The part of the target that the binder covers is built mostly from loops. Pro30 lies in one; Phe201, Pro202, Asp203, Val205 and Leu211 lie in others, and Leu171 and Gln172 add a piece of helix. The surface is largely nonpolar, with one negative charge, Asp203, in its midst. The target is a cyclase family protein from the Terrabacteria group, and the sequence shown may be one domain of it.

Target sequence: MSVHDLVSLLSSARTFDLEHDRFTGAAIYPGHWPGFVYTLHRHHEVVEGQHRTSASGTIMMAEHSGTHIDALCHQAVDMEMFGGIRVTPSVQTPRGFTDLGVETIAPIMRRGVLLDVARAKGIDFLDSGYLVTADDLEAAVDAQGVVIEEGDCILVRTGWGQNFADAESYLQASGVSAGGAQWLADRRPFLCGADNVAFDFPDNVDIEIGLLPSHTILIVRNGIHIVENLNLEELAAASTSDFLFVCIPLKFHGVTGSPVRPVAITTH

The binder is a nanobody, a single antibody domain that meets its target mainly through three loops, CDR1, CDR2 and CDR3. Residues are numbered sequentially along each chain as shown.

Starting nanobody: QVQLVESGGGLVQVGGSLRLSCVVSGSDVPLPDIGWYRQAPGKRREMVADIYLFGKTNYAGSVKGRFTISRDNAKKTSYLQMNNVKPEDTGVYYCRLEFGGPYWGQGTQVTVSS

Modelled complex:
């Protein structure tokens, strides 16, 4: 297959942008405040005798803000990261991690699967604080007739992405339960993603694991990346259950996560 | 700049009660996740109680049923109500804020005497 053949296939495809806009004041999990900040420093101005001008600014942001992917070094249990890697001063340095940083994630071009839990329940978005169960995920699989394969990227739609512009409301989004996270991990995906601020509901406390049990189950126990703050509304409206998922982290050396602009590409 | 100041520590008799306060100051701290930690002499700092973003709480097993964490967002203050105190509750009590990074207070001493 030539490069021309590949481009020809893509020219007939439909592409869905799965990133939300980044702006000051967008929803942010409190541990990552202030999230995204932009300052325009250089401005176009009228200067006599000068016709060409330029503008530029500075972005300062948390790596875990907006639509982003978590590196495996982001989470640890009892000072161990995925793969039994001990968190020591030589691994966790002031300048970043020497193991499992986001720069170790190759460009992702994999089969994606949408599990539309909100649609399966016949509602626009799940109730605030609702914990998505294994049964909910199975019901979405059954309703959509989709088959999950090992190495897939599984995207869970709660419907809360449509509320992203209302930061206070969006933080109250539903999330995936510990049981739901285990169900996902058992399918051995490459990553899981959701259209909420933390994949877990922020106050989700599991009796054995503690706070944010999906992060422990997926990242620490199973080496599965998480993508948060996905925009899944257009993809869901297209009634497509599987697609080519493209997600490319920035090569921030030793950093615990990266902003991403994921896309879903269909064969229509 | 974010600062945390604990108060309310002191001497308390076994079985008594004490209320600790943590005042958070600094601009733009609207929704604090706050925890209380303690450190006994010669021991590592340990978690005592947490209150999360939407008010759910979590307690160390050794204090569950005896201590209560609360938060007044208008006053930017967290409280730790300590009831039925025991000698093992003696230590320096710290509040911790998770907001853009961990912030710690200077601590307040609690001493339980018989």
């Amino acid at each position: 297959m030539s490069v021309h053949d590949l481009v020809s296939l893509l020219s007939s495809a439909r592409t869905f942008d799965l990133e939300h806009d980044r702006f000051t004041g967008a929803a942010i999990y409190p541990g990552h405040w202030p999230g995204f900040v932009y300052t325009l420093h250089r401005h176009h101005e009228v200067v006599e005798g000068q016709h060409r001008t330029s503008a530029s600014g500075t972005i300062m942001m948390a790596e875990h803000s907006g639509t982003h992917i978590d590196a495996l070094c982001h989470q640890a249990v009892d000072m161990e990261m995925f793969g039994g890697i001990r968190v020591t001063p030589s691994v966790q340095t002031p300048r970043g991690f020497t193991d499992l940083g986001v720069e170790t994630i190759a460009p992702i071009m994999r089969r994606g699967v949408l599990l539309d839990v909100a649609r399966a329940k016949g509602i626009d978005f799940l109730d605030s604080g609702y914990l998505v169960t294994a049964d909910d995920l199975e019901a979405a699989v059954d309703a959509q007739g989709v088959v999950i394969e090992e190495g897939d990227c599984i995207l869970v739609r709660t419907g809360w992405g449509q509320n992203f512009a209302d930061a206070e409301s969006y933080l109250q989004a539903s999330g995936v339960s510990a049981g739901g996270a285990q169900w996902l991990a058992d399918r051995r995906p490459f990553l899981c993603g959701a259209d909420n601020v933390a994949f877990d509901f922020p106050d989700n406390v599991d009796i054995e694991i503690g706070l944010l049990p999906s992060h422990t189950i997926l990242i620490v126990r199973n080496g599965i990346h998480i993508v948060e703050n996905l925009n899944l509304e257009e993809l869901a409206a297209a009634s497509t259950s599987d697609f080519l998922f493209v997600c490319i982290p920035l090569k921030f050396h030793g950093v615990t996560g990266s902003p991403v602009r994921p896309v879903a590409i269909t064969t229509h | 700049q974010v600062q945390l100041v604990e108060s309310g520590g002191g001497l308390v008799q076994v079985g008594g009660s004490l209320r600790l306060s943590c005042v958070v100051s600094g601009s733009d701290v609207p929704l604090p996740d706050i925890g209380w930690y303690r450190q006994a002499p010669g021991k590592r700092r340990e978690m005592v109680a947490d209150i999360y973003l939407f008010g759910k709480t979590n307690y160390a097993g050794s204090v569950k049923g005896r201590f209560t964490i609360s938060r007044d967002n208008a006053k930017k203050t967290s409280y730790l109500q300590m009831n039925n105190v025991k000698p093992e509750d003696t230590g320096v009590y710290y509040c911790r804020l998770e907001f853009g990074g961990p912030y710690w207070g200077q601590g307040t001493q609690v001493t339980v005497s018989s």

In the starting model, CDR2 does most of the work. Tyr52 rests on the target's Val205 and Leu211, and Leu53 on Pro30 and Pro202. Phe54 covers Leu171, Gln172, Phe201, Pro202 and Asp203. Lys56 lies against Asp203 and Val205. The backbones of Leu53, Phe54, Gly55 and Lys56 all hydrogen-bond to Asp203. From CDR3, Phe99 touches Pro30.

No laboratory measurement of affinity supports the outcomes below; they are predictions, and the structures are computed too. Each variant is compared with the parent sequence, the best design so far, which is replaced only when a variant scores above it.

## Asp33Asn

Problem: Asp33 sits in CDR1 of the binder. What happens when the substitution Asp33Asn removes its negative charge and keeps nearly the same size?

Solution: The variant is inferior by the score, and the parent sequence stays. Asp33 has no steady contact with the target in the parent model, and the placement of Asn33 is uncertain. The contacts therefore do not explain the loss.

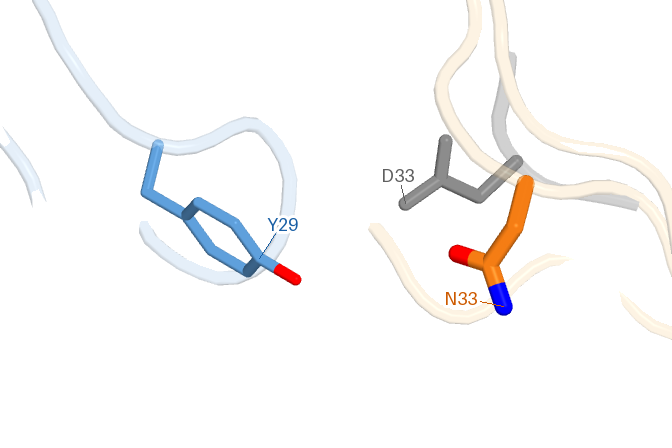
Asp33Asn laid onto the parent's pose, with the old side chain gray, the new one orange and the target's Tyr29 blue. In every panel, a dashed line is a polar contact in that particular model; some don't hold up in repeat predictions, and the text doesn't count them.

## Leu53His

Problem: Leu53 is a nonpolar residue in the middle of CDR2. Can a polar, aromatic ring take its place, as in Leu53His?

Solution: Predicted binding is reduced, so Leu53 is kept. In the parent, its side chain rests on the target's Pro30 and Pro202 while its backbone hydrogen-bonds to Asp203. The model gives no dependable position for His53. A likely reason is that histidine is more polar than leucine and suits the two prolines less well.

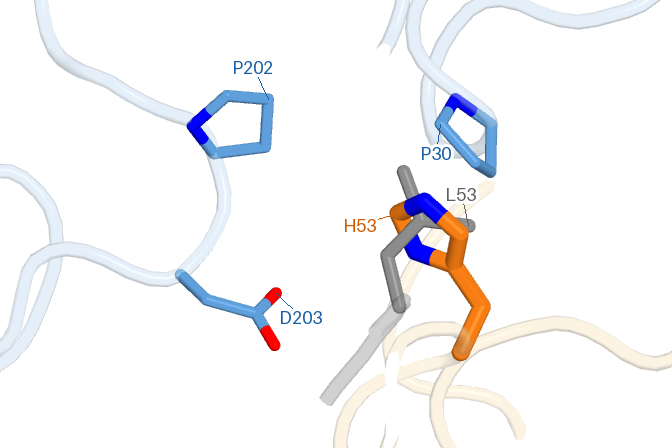
Leu53His laid onto the parent's pose, with the target's Pro30, Pro202 and Asp203.

## Tyr52Lys, Leu53Glu and Gly101Val

Problem: This variant puts charges at two neighboring CDR2 positions, Tyr52Lys and Leu53Glu, and adds a small nonpolar side chain in CDR3, Gly101Val. How does the trio fare?

Solution: It scores below the parent sequence, which is retained. Tyr52 had covered Val205 and Leu211, and Leu53 had covered Pro30 and Pro202; Gly101 had no steady contact. None of the three new residues is placed reliably. Trading two largely nonpolar contacts for charged side chains may be costly, but the trial cannot divide the loss among the three.

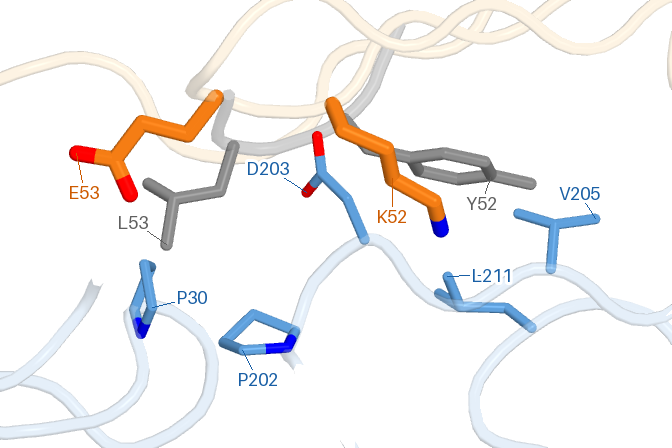
Leu53Glu and Tyr52Lys laid onto the parent's pose, with the target's Pro30, Pro202, Asp203, Val205 and Leu211.

## Leu53Ile

Problem: Isoleucine has the same atoms as leucine, arranged differently. Is Leu53Ile a harmless exchange in CDR2?

Solution: No, it is expected to hurt, and the parent sequence does not change. Leu53 touches Pro30 and Pro202 and makes its backbone hydrogen bond to Asp203, whereas Ile53 has no trustworthy modelled position. Size and polarity are almost identical here, so they cannot account for the result. It does suggest that being nonpolar is not enough at position 53.

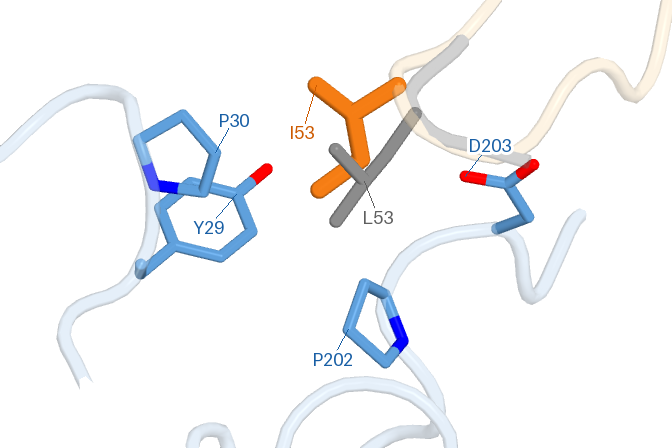
Leu53Ile, with the target's Tyr29, Pro30, Pro202 and Asp203.

## Asp33Val, Lys56Asn and Phe99Tyr

Problem: One substitution falls in each binding loop: Asp33Val in CDR1, Lys56Asn in CDR2 and Phe99Tyr in CDR3. Does the combination improve on the parent?

Solution: Predicted binding is reduced, and all three parent residues remain. Lys56 had lain against Asp203 and Val205, with a backbone hydrogen bond to Asp203, and Phe99 had touched Pro30. Asp33 had no steady contact. The new side chains cannot be located with confidence. Losing a positive charge beside the negative Asp203 is a plausible contributor, though the three effects remain entangled.

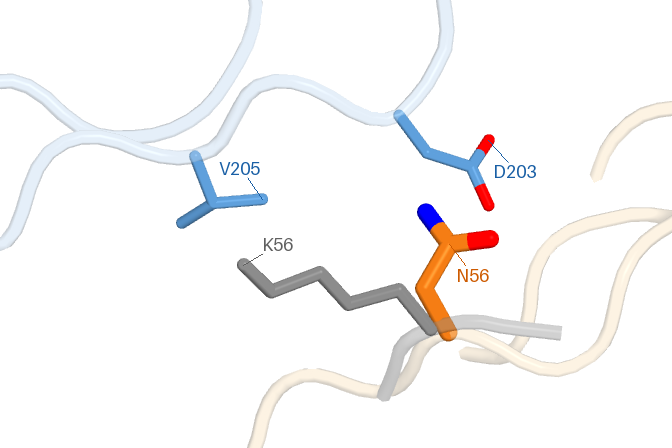
Lys56Asn laid onto the parent's pose, with the target's Asp203 and Val205.

## Leu53Asp

Problem: What if position 53 in CDR2 carries a short, negatively charged side chain, through Leu53Asp alone?

Solution: The variant is inferior by the score, leaving Leu53 in place. The parent residue meets Pro30 and Pro202 through its side chain and Asp203 through its backbone; Asp53 has no clear modelled placement. The probable difficulty is charge, since a second negative group would come near the target's own Asp203.

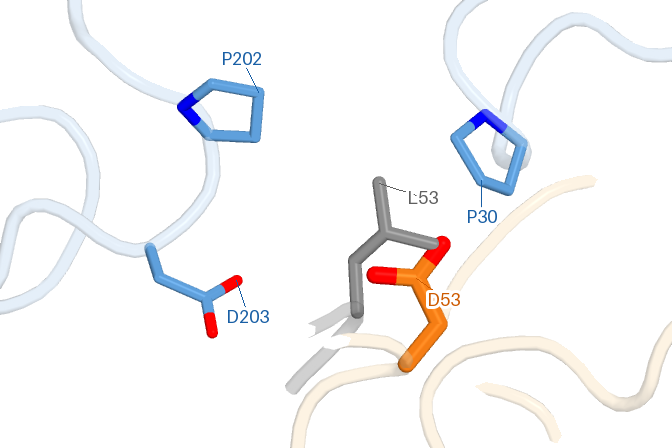
Leu53Asp laid onto the parent's pose, with the target's Pro30, Pro202 and Asp203.

## Gly55Thr, Phe99Trp and Gly100Asp

Problem: Here Gly55Thr adds a side chain in CDR2, while Phe99Trp and Gly100Asp bring a larger ring and a negative charge to CDR3. Do the additions help?

Solution: They are expected to hurt as a set, and the parent sequence carries on. Gly55 had offered a backbone hydrogen bond to Asp203, Phe99 had touched Pro30, and Gly100 had made no steady contact. The model is unsure where any of the replacements go. All three add bulk, which this tightly packed region may not accommodate, but no single one can be blamed.

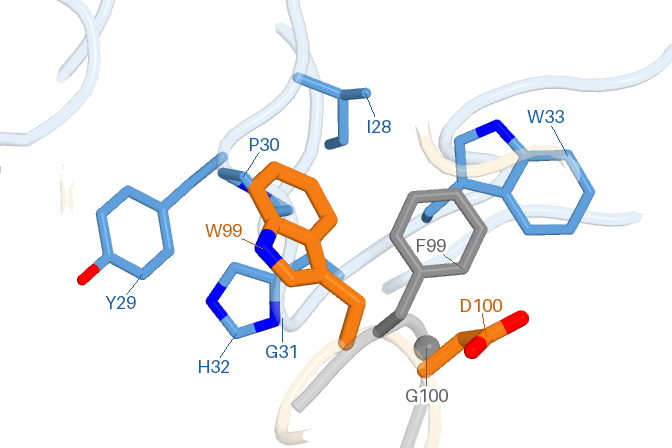
Phe99Trp and Gly100Asp laid onto the parent's pose, with the target's Ile28, Tyr29, Pro30, Gly31, His32 and Trp33.

## Tyr52Trp, Leu53Arg and Phe54Tyr

Problem: Three consecutive CDR2 residues change together: Tyr52Trp, Leu53Arg and Phe54Tyr. Two stay aromatic and one becomes positively charged. Is that a fair trade?

Solution: By the score it is not, and the parent sequence is kept. These residues had spanned much of the site: Tyr52 on Val205 and Leu211, Leu53 on Pro30 and Pro202, and Phe54 on the patch from Leu171 to Asp203. None of the replacements has a settled pose. Arginine is charged where leucine had met two prolines, which may matter, yet the shared loss cannot be assigned.

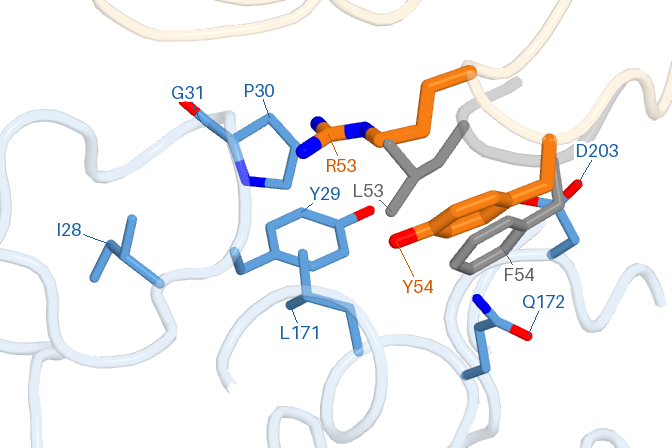
Phe54Tyr and Leu53Arg laid onto the parent's pose, with the target's Ile28, Tyr29, Pro30, Gly31, Leu171, Gln172 and Asp203.

## Phe99Met

Problem: Position 99 in CDR3 holds an aromatic ring. What does a flexible, nonpolar chain do there, with Phe99Met as the only substitution?

Solution: The variant is superior by the score and becomes the new parent sequence. Phe99 had touched the target's Pro30; Met99 lies against Trp33 instead. Gly100 also gains a backbone-to-backbone hydrogen bond with Gly31. Reaching the large nonpolar surface of Trp33 probably helps. One feature looks less favorable: the binder's Asp33 now sits near Asp203, and both are negative.

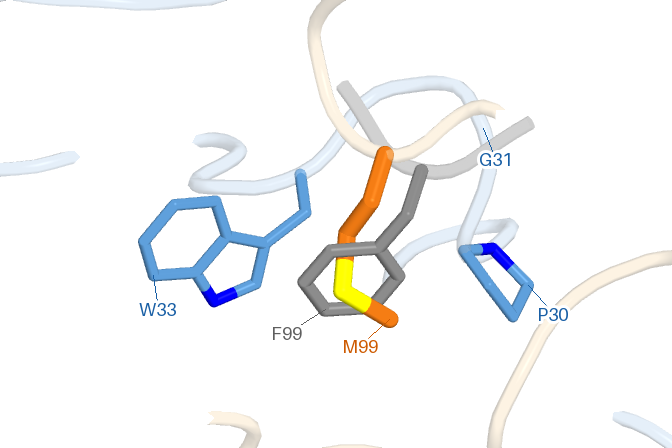
Phe99Met, with the target's Pro30, Gly31 and Trp33.

## Tyr52His, Met99Phe and Gly100Phe

Problem: With Met99 now in the parent, this variant restores the ring through Met99Phe and adds Gly100Phe beside it in CDR3, along with Tyr52His in CDR2. What is the result?

Solution: Predicted binding is strongly reduced, so the Met99 parent stands. Tyr52 had covered Val205 and Leu211, Met99 had met Trp33, and Gly100 had formed backbone hydrogen bonds with Gly31 and Trp33. The new residues have no dependable positions. A bulky ring in place of glycine may disturb that close backbone contact, although the other two substitutions could share the cost.

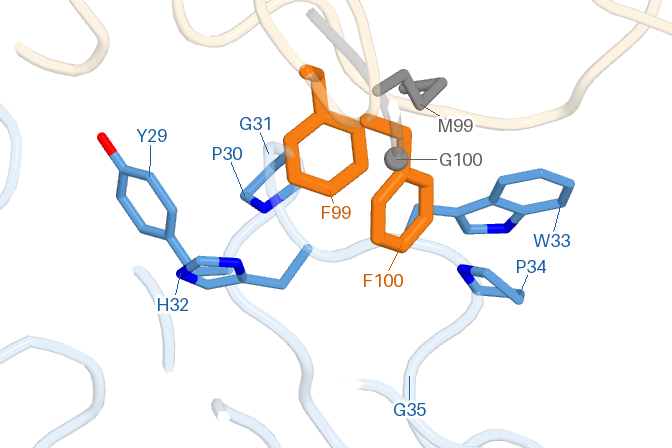
Gly100Phe and Met99Phe laid onto the parent's pose, with the target's Tyr29, Pro30, Gly31, His32, Trp33, Pro34 and Gly35.

## Asp33Asn, Asn58Val and Pro102Ile

Problem: Asp33Asn returns, now in the Met99 parent and accompanied by Asn58Val in CDR2 and Pro102Ile in CDR3. Does the company change the answer?

Solution: Predicted binding is improved, and the trio enters the parent sequence. Asp33 had been close to Asp203 with like charge; Asn33 is neutral and makes only slight contact with Tyr29 and Leu211. Val58 gains a nonpolar contact with Val205, where Asn58 had none. Residue 102 has no steady contact before or after, and Gly100 now pairs with Pro30 through its backbone. Relief of the charge clash is a reasonable inference, but the gain belongs to the set.

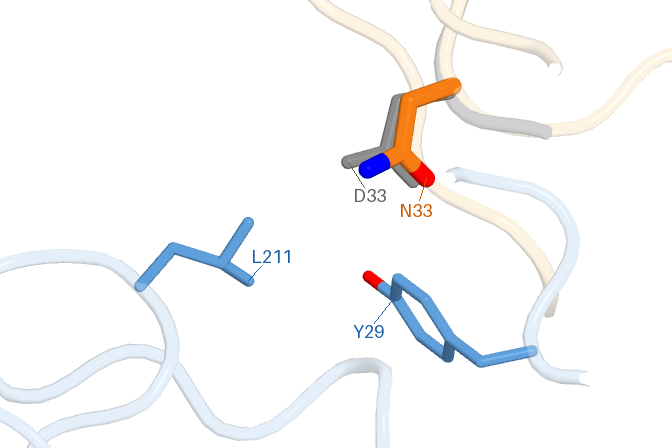
Asp33Asn, with the target's Tyr29 and Leu211.

## Gly101Ile

Problem: Gly101 is a CDR3 residue with no side chain. Does a large nonpolar one, Gly101Ile, find something to hold?

Solution: Predicted binding is essentially unchanged, and the parent keeps its glycine. Gly101 had only grazed the target's Gly31, and Ile101 makes no steady contact. The added nonpolar surface apparently finds no partner, in line with the flat result.

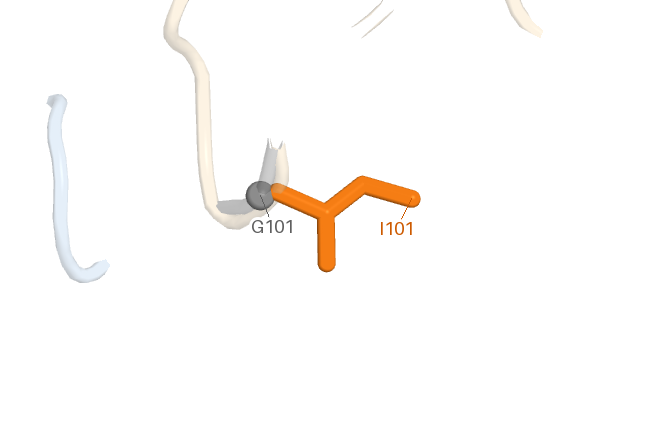
Gly101Ile, with no target residue close enough to be drawn.

## Leu53Phe

Problem: Phe54 already serves the site with an aromatic ring. Would a second one next door, Leu53Phe, serve it too?

Solution: The variant scores far below the parent sequence, and Leu53 stays. This time the new residue is placed: Phe53 touches Pro30 and Leu171 and keeps the backbone hydrogen bond to Asp203, but the contact with Pro202 is gone. The larger ring may fit less well than leucine, though the listed contacts alone do not explain so large a drop.

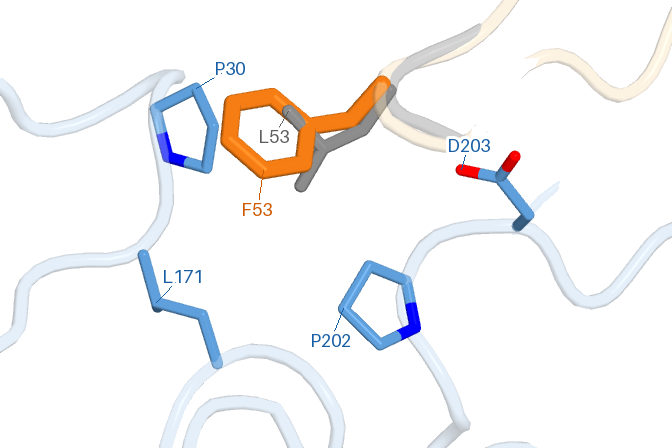
Leu53Phe, with the target's Pro30, Leu171, Pro202 and Asp203.

## Tyr52Trp, Phe54Glu and Gly55Lys

Problem: CDR2 is altered at three places: Tyr52Trp enlarges a ring, Phe54Glu replaces a ring with a negative charge, and Gly55Lys adds a long positive chain. Can the loop absorb this?

Solution: The combination is expected to hurt badly, and the parent sequence is untouched. Tyr52 had covered Val205 and Leu211, Phe54 had spanned Leu171, Gln172, Phe201, Pro202 and Asp203, and Gly55 had given a backbone hydrogen bond to Asp203. None of the new side chains has a convincing pose. A negative Glu54 near Asp203 is a likely liability, but its share is not isolated.

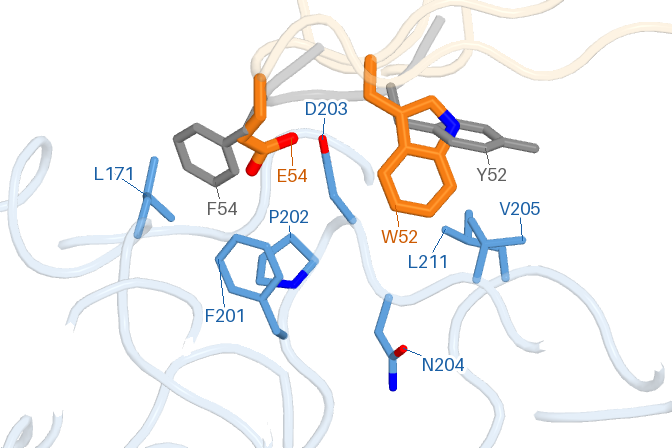
Phe54Glu and Tyr52Trp laid onto the parent's pose, with the target's Leu171, Phe201, Pro202, Asp203, Asn204, Val205 and Leu211.

## Asp28Glu, Val29Gly and Met99Phe

Problem: CDR1 changes through Asp28Glu, one carbon longer, and Val29Gly, which removes a side chain. In CDR3, Met99Phe brings back the ring. How do they perform together?

Solution: The variant scores above its parent and replaces it. Glu28 now lies against the target's Trp33, which Asp28 did not reach. Val29 had only brushed Trp33, and Gly29 makes no steady contact. Phe99 keeps the Trp33 contact that Met99 had made. The extra reach of glutamate may contribute, but the three gains cannot be separated.

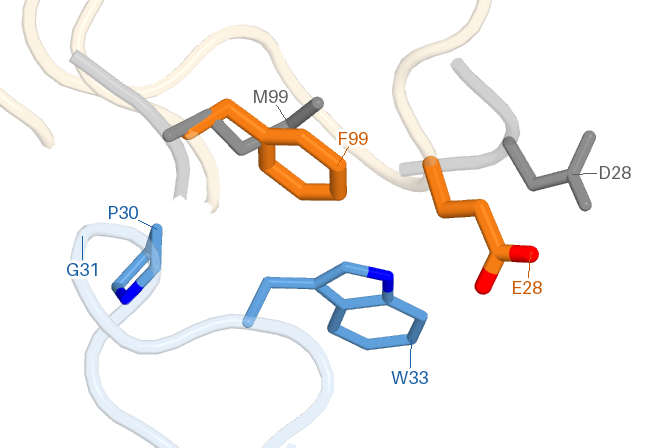
Met99Phe and Asp28Glu, with the target's Pro30, Gly31 and Trp33.

## What this target wants from a binder

The overall best design is this latest variant, predicted to be far superior to the starting nanobody. Relative to the start it carries Asp28Glu, Val29Gly, Asp33Asn, Asn58Val and Pro102Ile; residue 99 is phenylalanine again.

Final nanobody: QVQLVESGGGLVQVGGSLRLSCVVSGSEGPLPNIGWYRQAPGKRREMVADIYLFGKTVYAGSVKGRFTISRDNAKKTSYLQMNNVKPEDTGVYYCRLEFGGIYWGQGTQVTVSS

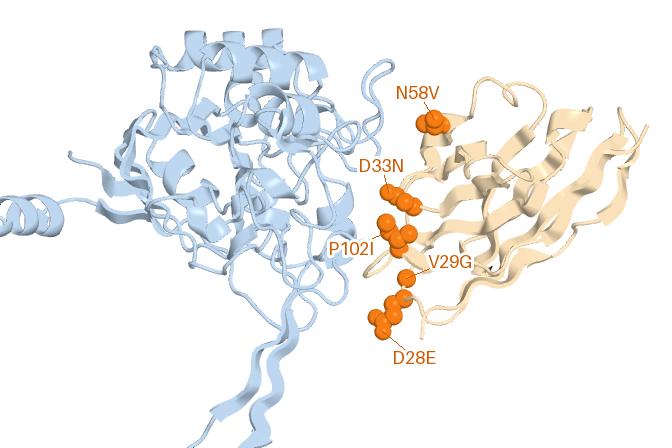
The whole final complex, with the target pale blue, the binder pale orange and the side chains that differ from the start as orange spheres.

The predictions favor a nonpolar CDR2 anchored around Asp203. Leucine at position 53 is the clearest preference: histidine, isoleucine, aspartate and phenylalanine each score lower alone, and glutamate and arginine do so in company. Tyr52 and Phe54 cover the neighboring nonpolar surface, and every variant that replaces either is inferior, though always alongside other changes. Gly55 and Lys56 also look worth keeping, with the same reservation. Valine at 58 adds contact with Val205 within a successful set.

Around Trp33, position 99 favors a nonpolar side chain. Methionine helps by itself in the starting background, while phenylalanine succeeds or fails depending on its companions. Glu28 can add contact there. Gly100 is best left small, since its backbone meets the target and both larger replacements belong to losing sets. Gly101 tolerates isoleucine without benefit.

Near Asp203, extra negative charge is best avoided. Neutral Asn33 fits that idea in the later background, yet the same substitution alone hurts the starting design, so its value depends on context.